# Editing an antibody Fv against the DisA DAC domain

The target is the DAC domain of DNA integrity scanning protein DisA from Clostridioides difficile: NKNMLYALKMISPGTPLRLGLNNVLRAKTGGLIVIATNEDVMKIVDGGFAINAEYSPSYLYELAKMDGAIVLSGDVKKILFANAQLIPDYFIETSETGTRHRTAERVAKQTGAIVIGISQRRNVITVYRGNEKYVVEDISK

The starting Fv, with heavy (HC) and light (LC) chains each numbered sequentially: VH: QITLKESGPTLVKPTQTLTLTCTFSGFSLTTPGIVASWIRQPPGKALEWLALIDDSDKKANNPSLKSRLTVTKDTSKNQVVLTMTNMDPVDTATYYCARLRYDGTFDYWGQGTLVTVSS VL: DIQMTQSPSSLSTSVGDRVTITCRASQGISDYLAWYQQKPGKAPKLLIYEVSKLQSGVASRFSGSGSGTDFTFTISSLQPEDVATYFCQQYLTKDLTFGQGTKLEIK

In silico complex, binder last:
């Protein structure tokens, strides 16, 4: 799928986003990251702290220690919000069982945006976009 | 201030249809993501979820009762209506309306109304 | 559907005591577990969601723990106003189900 391929290119090894995701994964803090590729994302964001800072892998790592979601600009140049609550539609079907990943899947289906869940328990990064998901295996193997 | 108030008959005969109305104040049923629900509690027993309806009229009914339940809403009156057919004495319960959070928990409840089903 | 079983069914303790109530799900429900307080003649009130997160305005003496199928609700120091029936709820599936309740009294 072209849309998922675009999302996977954004997290290719060596990219600034991938470096940040790897830091969060290795720190085993978990994480929920939304890339605001369209205006519908902000309609389902509630609360949180407005950051409006330039993206860096170290900022992503530190902000991921908080509960809630981190919202990045569509071009991944800015961190817009941290500690944000995502309010997706209750009726959207999901195959996920954990709250973080269930929210991620629903947001991706509802908005079409790229949503990334990081599981400290499973030690994986999962990318959601639209009705598709892709599990990125741990690179430390 | 968010409040929910149930109204309707307190006594219903077996085989009759029960119609209950829940009036919401302090927020609109058209608010994106709002889900309203009906829940009942027989005297001395566990709560039992009955039905859900969201801002876009998507619905779900408890499978054990699904053919008996209809949930609708009237957004002009900010009301949700439960209709339950073929009432039986085992349906005697306090009926609550409640607001469902996006995650599936109930954060605001009405006072409840006791409905007795007997001859 | 997923059955929720609470124990004990009733409990009588003294003001200041630590109270523990358990809830067991018939299958794994991950962290989709909530606790409600229902005072006599009143509607339930949400206390805890996601196993351990306190709802806004809920006193810190209330807490929750557990995972999977086994969950615990705790009141660290019982107060007179805590006389109520307490229910757990699973919300992993849309067939939402509740525990039978635990009636808490002060002796």
């Amino acid at each position: 799928n072209k849309n998922m391929l675009y999302a996977l290119k954004m997290i290719s090894p060596g990219t600034p986003l991938r470096l940040g995701l790897n830091n969060v994964l290795r720190a085993k803090t978990g994480g929920l990251i939304v890339i605001a590729t369209n205006e519908d994302v902000m309609k389902i964001v509630d609360g949180g702290f407005a950051i409006n800072a330039e993206y860096s892998p170290s900022y992503l790592y530190e902000l991921a220690k908080m509960d809630g979601a981190i919202v990045l600009s569509g071009d991944v140049k800015k961190i817009l919000f941290a500690n944000a609550q995502l309010i997706p539609d209750y009726f959207i079907e999901t195959s996920e069982t954990g709250t973080r990943h269930r929210t991620a899947e629903r947001v991706a289906k509802q908005t079409g945006a790229i949503v990334i869940g990081i599981s400290q328990r499973r030690n994986v990064i999962t990318v959601y976009r639209g009705n598709e998901k892709y599990v990125v295996e741990d690179i430390s193997k | 201030q968010i409040t929910l108030k149930e109204s309707g008959p307190t006594l219903v005969k077996p085989t009759q249809t029960l119609t209950l109305t829940c009036t919401f104040s302090g927020f609109s049923l058209t608010t994106p993501g709002i889900v309203a629900s009906w829940i009942r509690q027989p005297p001395g027993k566990a709560l039992e979820w009955l039905a859900l309806i969201d801002d876009s009229d998507k619905k779900a009914n408890n499978p054990s009762l699904k053919s008996r339940l209809t949930v609708t809403k009237d957004t002009s009156k900010n009301q949700v209506v439960l209709t339950m057919t073929n009432m039986d004495p085992v349906d005697t319960a306090t009926y609550y309306c409640a607001r469902l959070r996006y995650d599936g928990t109930f954060d605001y409840w009405g006072q409840g109304t006791l409905v007795t089903v007997s001859s | 559907d997923i059955q929720m079983t609470q124990s004990p069914s009733s409990l009588s303790t003294s003001v200041g005591d630590r109270v523990t109530i358990t809830c067991r799900a018939s299958q794994g429900i991950s962290d989709y577990l909530a606790w409600y307080q229902q005072k006599p003649g009143k509607a339930p009130k949400l206390l805890i969601y996601e196993v351990s997160k306190l709802q806004s305005g809920v006193a810190s003496r209330f807490s929750g723990s557990g995972s999977g199928t086994d969950f615990t609700f705790t009141i660290s120091s019982l107060q007179p106003e805590d006389v109520a029936t307490y229910f757990c709820q699973q919300y992993l599936t849309k067939d939402l189900t509740f525990g039978q309740g635990t009636k808490l009294e002060i002796k």

All structures and outcomes here are computed predictions, and none has been confirmed by experiment.

1. The first design puts threonine in place of LC Ser30 and histidine in place of LC Glu50. Predicted verdict: a greatly impaired binder, so the starting Fv remains the template. LC Ser30 grazes target Thr97 and Gly98, and LC Glu50 rests against target Thr99. The variant cannot be placed reliably, leaving the cause open.

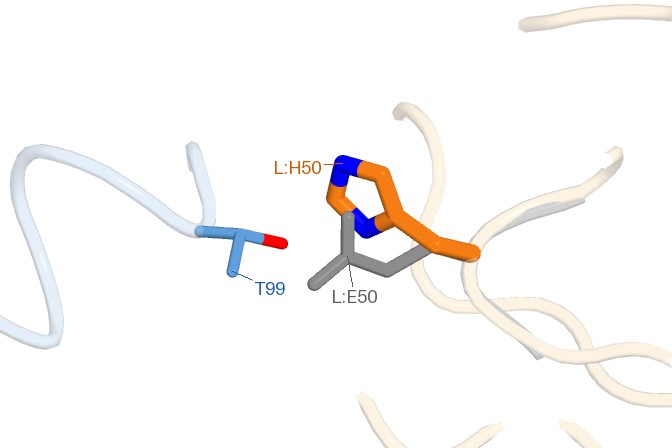
Histidine (orange) in place of LC Glu50 (gray), overlaid on the template's pose beside target Thr99 (blue). In every panel, a dashed line is a polar contact in that particular model; only those that persist from model to model count as bonds in the text.

2. With glutamine in place of HC Val35 and phenylalanine in place of HC Leu100, the Fv is expected to bind far less strongly. Both original residues meet target Tyr90, the valine only lightly. No dependable pose emerges; added polarity or bulk may be unwelcome beside that ring.

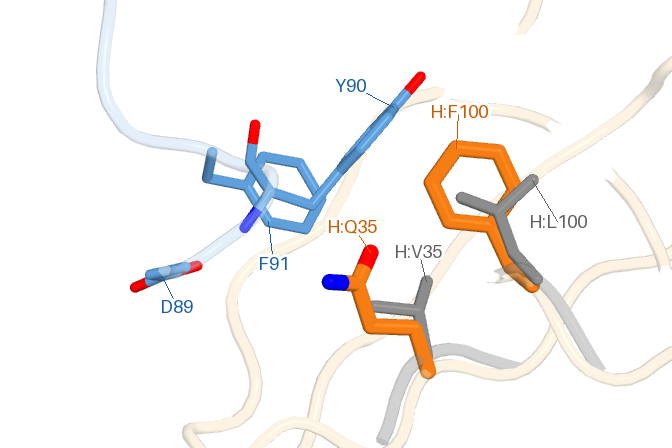
HC Gln35 and Phe100, overlaid on the template's pose near target Asp89, Tyr90 and Phe91.

3. The computed outcome for aspartate in place of LC Tyr32 is a gain, and this becomes the template. The tyrosine lies along target Thr97, Gly98, Thr99 and Arg102. Aspartate keeps the hydrogen bonds to the Gly98 and Thr99 backbone and adds a salt bridge to Arg102, a plausible source of the gain. Other contacts shift too: LC Lys53 pairs with target Asp67, while LC Asp31 loses its hydrogen bond to target Thr99.

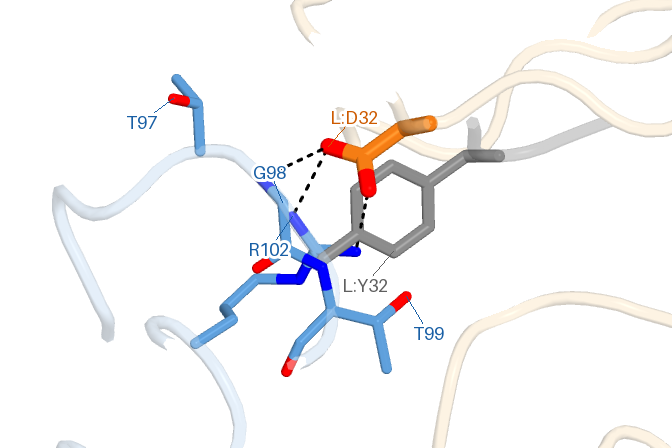
Aspartate in place of LC Tyr32, with target Thr97, Gly98, Thr99 and Arg102.

4. Serine in place of HC Asp54, asparagine in place of HC Leu100, tryptophan in place of HC Tyr102 and tyrosine in place of LC Asp32: probably a much worse binder. No trustworthy pose results. The edits remove the salt bridge to target Arg102 and a hydrophobic partner of target Tyr90, but their effects cannot be separated.

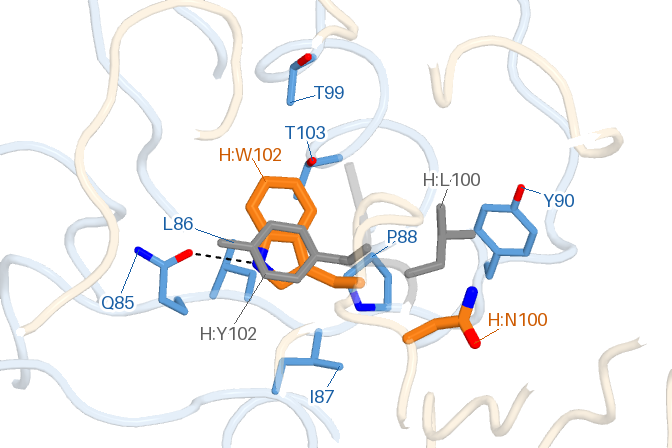
HC Trp102 and Asn100, with target Gln85, Ile87, Pro88 and Tyr90.

5. For proline in place of HC Asp54, the predicted verdict is an impaired binder. Proline removes a negative charge near target Asp89 and still touches target Phe91, yet HC Lys58 loses its contact with that ring. Proline's constrained backbone may reshape the loop unfavorably.

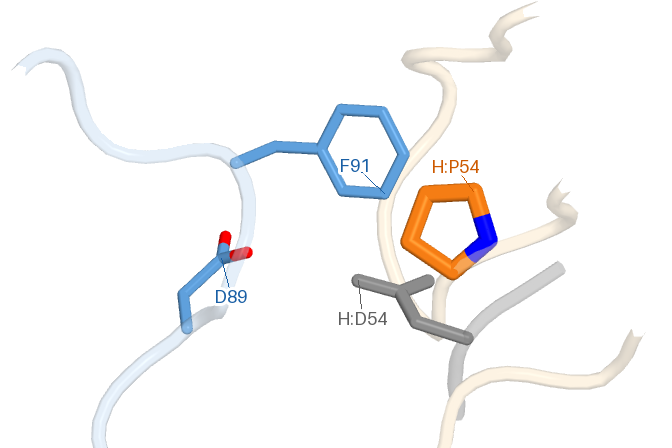
Proline in place of HC Asp54, with target Asp89 and Phe91.

6. Given tyrosine in place of HC Pro32 and leucine in place of HC Val35, the Fv is predicted to bind more strongly, and both edits carry forward. The old residues only brush the target. Tyrosine now lies against target Lys43 and Ile44 and hydrogen-bonds to Gln110, while leucine settles against target Tyr90. Longer reach may help at either position.

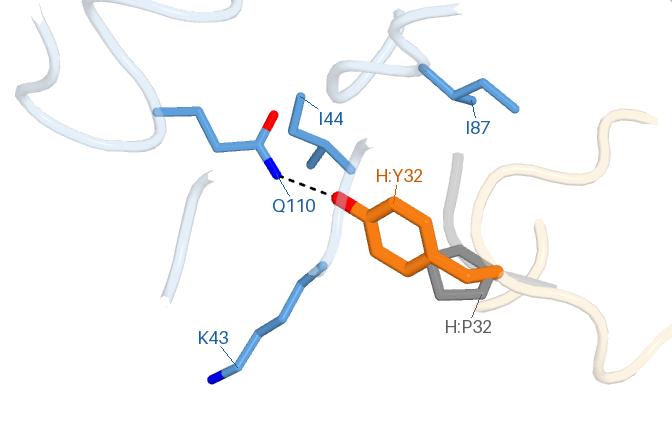
Tyrosine in place of HC Pro32, with target Lys43, Ile44, Ile87 and Gln110.

7. This design has isoleucine in place of each of HC Leu35, HC Ala60 and LC Lys94, plus valine in place of HC Tyr102. Against the template, the modelled outcome is a loss. HC positions 35 and 102 keep their partners, target Tyr90 and Ile87. Target Phe91 gains contact with HC Ile60 but loses it at LC position 94, and HC Tyr32 trades target Lys43 for Ile87. These exchanges reveal no single cause.

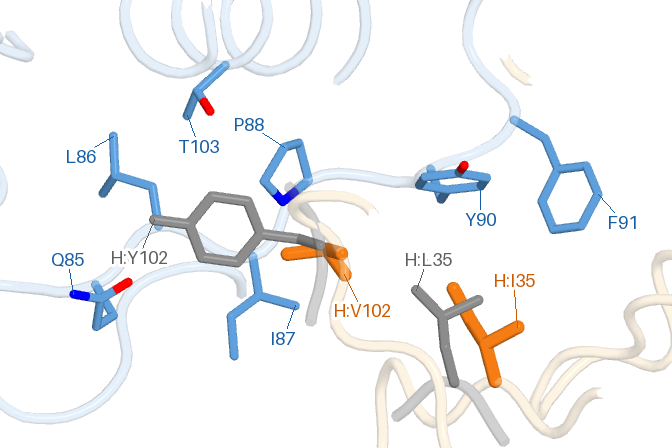
HC Val102 and Ile35, with target Ile87, Tyr90 and Phe91.

8. Leucine in place of HC Lys58, glycine in place of HC Arg101, glutamate in place of HC Tyr102 and isoleucine in place of LC Ser30: much weaker binding is predicted. The pose is uncertain, but leucine cannot keep the lysine's salt bridge to target Asp89, nor isoleucine the serine's hydrogen bond to target Thr97.

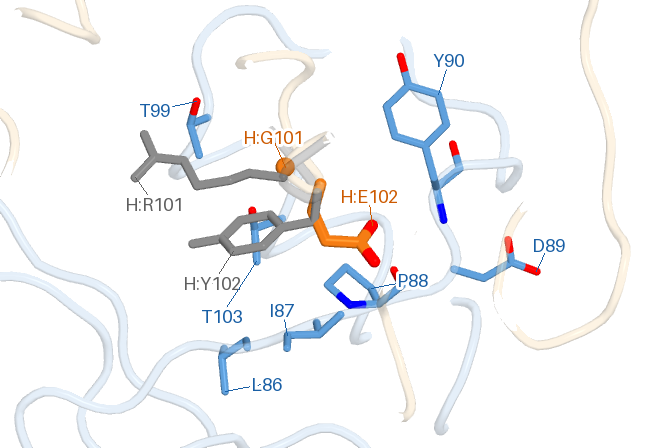
HC Glu102 and Gly101, overlaid on the template's pose near target Ile87, Pro88 and Tyr90.

9. Leucine in place of HC Gly104 receives the computed verdict of a severely impaired binder. The glycine just reaches target Tyr90, and the variant finds no convincing pose. The loop may need glycine's small size or backbone freedom.

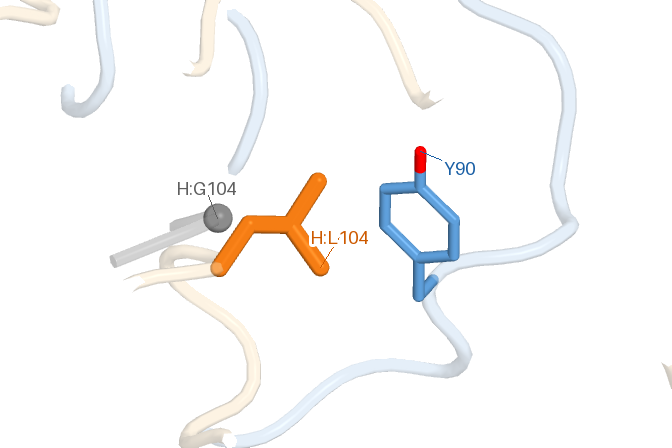
Leucine in place of HC Gly104, with target Tyr90.

10. With aspartate in place of HC Gly33, tyrosine in place of both HC Leu35 and HC Asp103, and asparagine in place of LC Tyr49, binding is expected to be far weaker. Yet HC Asp33 meets target Ile87, and HC Tyr35 adds hydrogen bonds to target Asp89 and the Tyr90 backbone. HC position 103 loses its backbone hydrogen bond to target Arg102, and HC Tyr32 leaves target Lys43. The contacts alone do not explain so large a drop.

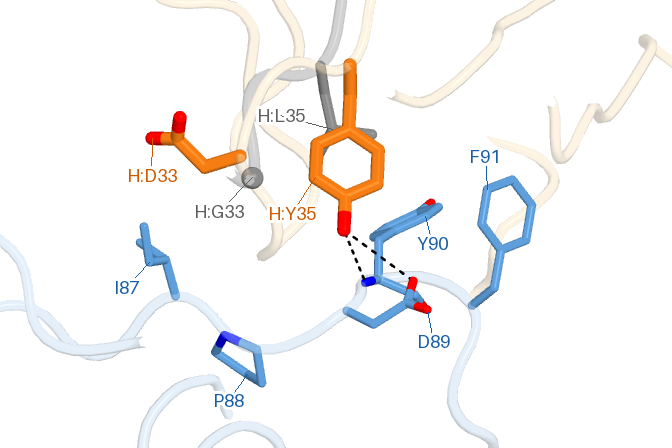
HC Tyr35 and Asp33, with target Ile87, Asp89, Tyr90 and Phe91.

11. The predicted outcome for tyrosine in place of both HC Lys58 and LC Leu92 is a large loss. In the template, the lysine pairs with target Asp89 and leans on Phe91, while the leucine touches target Thr97. Losing the charge pair may matter, though no reliable pose shows this.

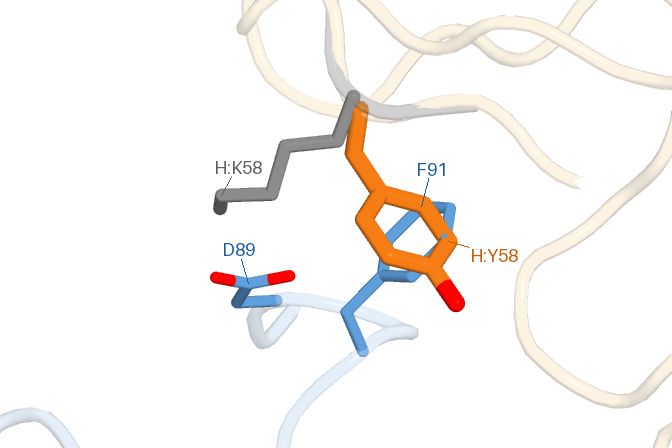
HC Tyr58, overlaid on the template's pose near target Asp89 and Phe91.

12. Tyrosine in place of LC Lys94: a worse binder, by prediction. Tyrosine keeps contact with target Tyr90 and Phe91, adds a hydrogen bond to the Phe91 backbone and removes a positive charge near target Arg106. These seemingly favorable changes leave the result unexplained.

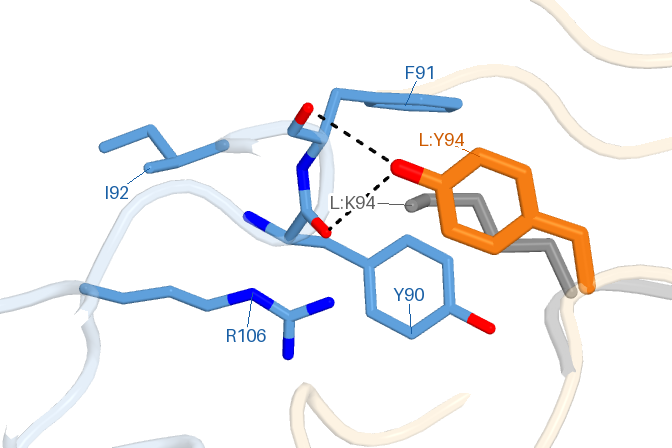
Tyrosine in place of LC Lys94, with target Tyr90, Phe91 and Arg106.

13. Next come phenylalanine in place of HC Tyr102 and tyrosine in place of HC Gly104. Modelled verdict: an impaired binder. Phenylalanine retains target Ile87 and adds Gln85, while the new tyrosine lies against target Tyr90 and hydrogen-bonds to Arg106. Elsewhere, a salt bridge forms with target Asp46 and another, with target Arg121, breaks. As in design 9, replacing the glycine may be costly.

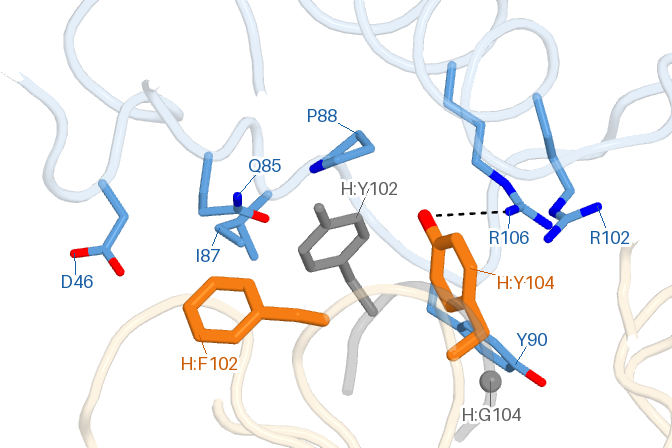
HC Phe102 and Tyr104 near target Gln85, Ile87, Tyr90 and Arg106, with the template overlaid on the new pose.

14. If the template takes tyrosine in place of HC Lys58, threonine in place of HC Lys59, asparagine in place of HC Tyr102 and methionine in place of LC Lys94, it is predicted to bind far less strongly. The old residues touch target Ile87, Asp89, Tyr90 and Phe91; the new ones cannot be located with confidence. Again, target Asp89 loses its lysine partner.

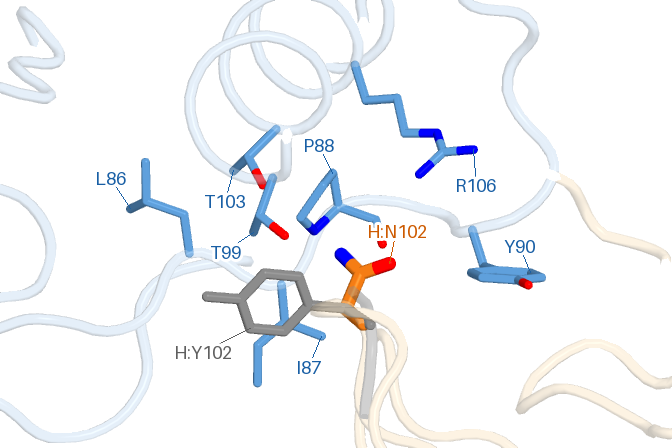
HC Asn102, overlaid on the template's pose near target Ile87, Tyr90 and Arg106.

15. For methionine in place of HC Ile34, asparagine in place of HC Asp103, serine in place of LC Asp32 and arginine in place of LC Lys94, the computed outcome is a gain, and all are kept. Arginine stays against target Tyr90 and Phe91 and exchanges the like-charge approach to target Arg106 for a salt bridge with Glu93. LC Ser32 gives up the bridge to target Arg102, while LC Asp31 gains hydrogen bonds to target Thr99. HC Met34 and Asn103 make no consistent contact. The arginine is an appealing explanation, but no design isolates it.

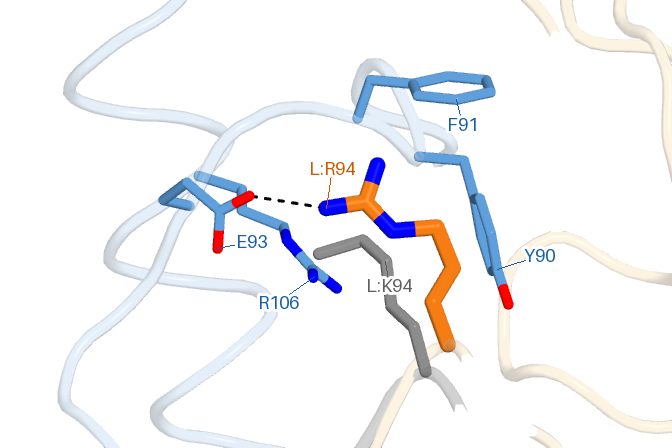
Arginine in place of LC Lys94, with target Tyr90, Phe91, Glu93 and Arg106.

Design 15 is the best overall and is predicted to bind far better than the start. It carries HC Tyr32, Met34, Leu35 and Asn103, with LC Ser32 and Arg94: VH: QITLKESGPTLVKPTQTLTLTCTFSGFSLTTYGMLASWIRQPPGKALEWLALIDDSDKKANNPSLKSRLTVTKDTSKNQVVLTMTNMDPVDTATYYCARLRYNGTFDYWGQGTLVTVSS VL: DIQMTQSPSSLSTSVGDRVTITCRASQGISDSLAWYQQKPGKAPKLLIYEVSKLQSGVASRFSGSGSGTDFTFTISSLQPEDVATYFCQQYLTRDLTFGQGTKLEIK

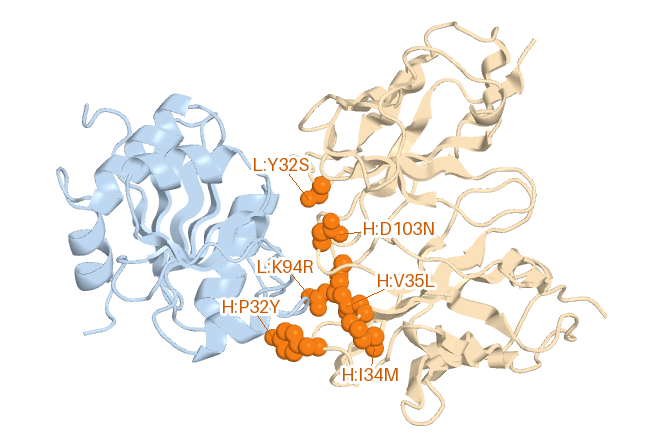
The final complex, with the target pale blue, the binder pale orange and side chains that differ from the start as orange spheres.

The predictions favor surrounding target Tyr90 with aliphatic side chains, namely HC Leu35, Leu52 and Leu100, joined by the ring of HC Tyr102. At the edges they favor long basic residues: HC Lys58 and LC Arg94 touch target Phe91 while pairing with target Asp89 and Glu93, respectively, and LC Lys53 pairs with target Asp67. HC Tyr32 offers a ring for target Ile44 and a hydrogen bond for Gln110. Near target Thr97 to Thr99, small polar residues are favored, with aspartate at LC position 31 and aspartate or serine at 32.

Single edits argue against proline at HC 54, leucine at HC 104 and tyrosine at LC 94. Every design replacing HC Lys58, Leu100 or Tyr102 also fares worse, though always alongside other edits. Extra contacts alone do not ensure stronger predicted binding.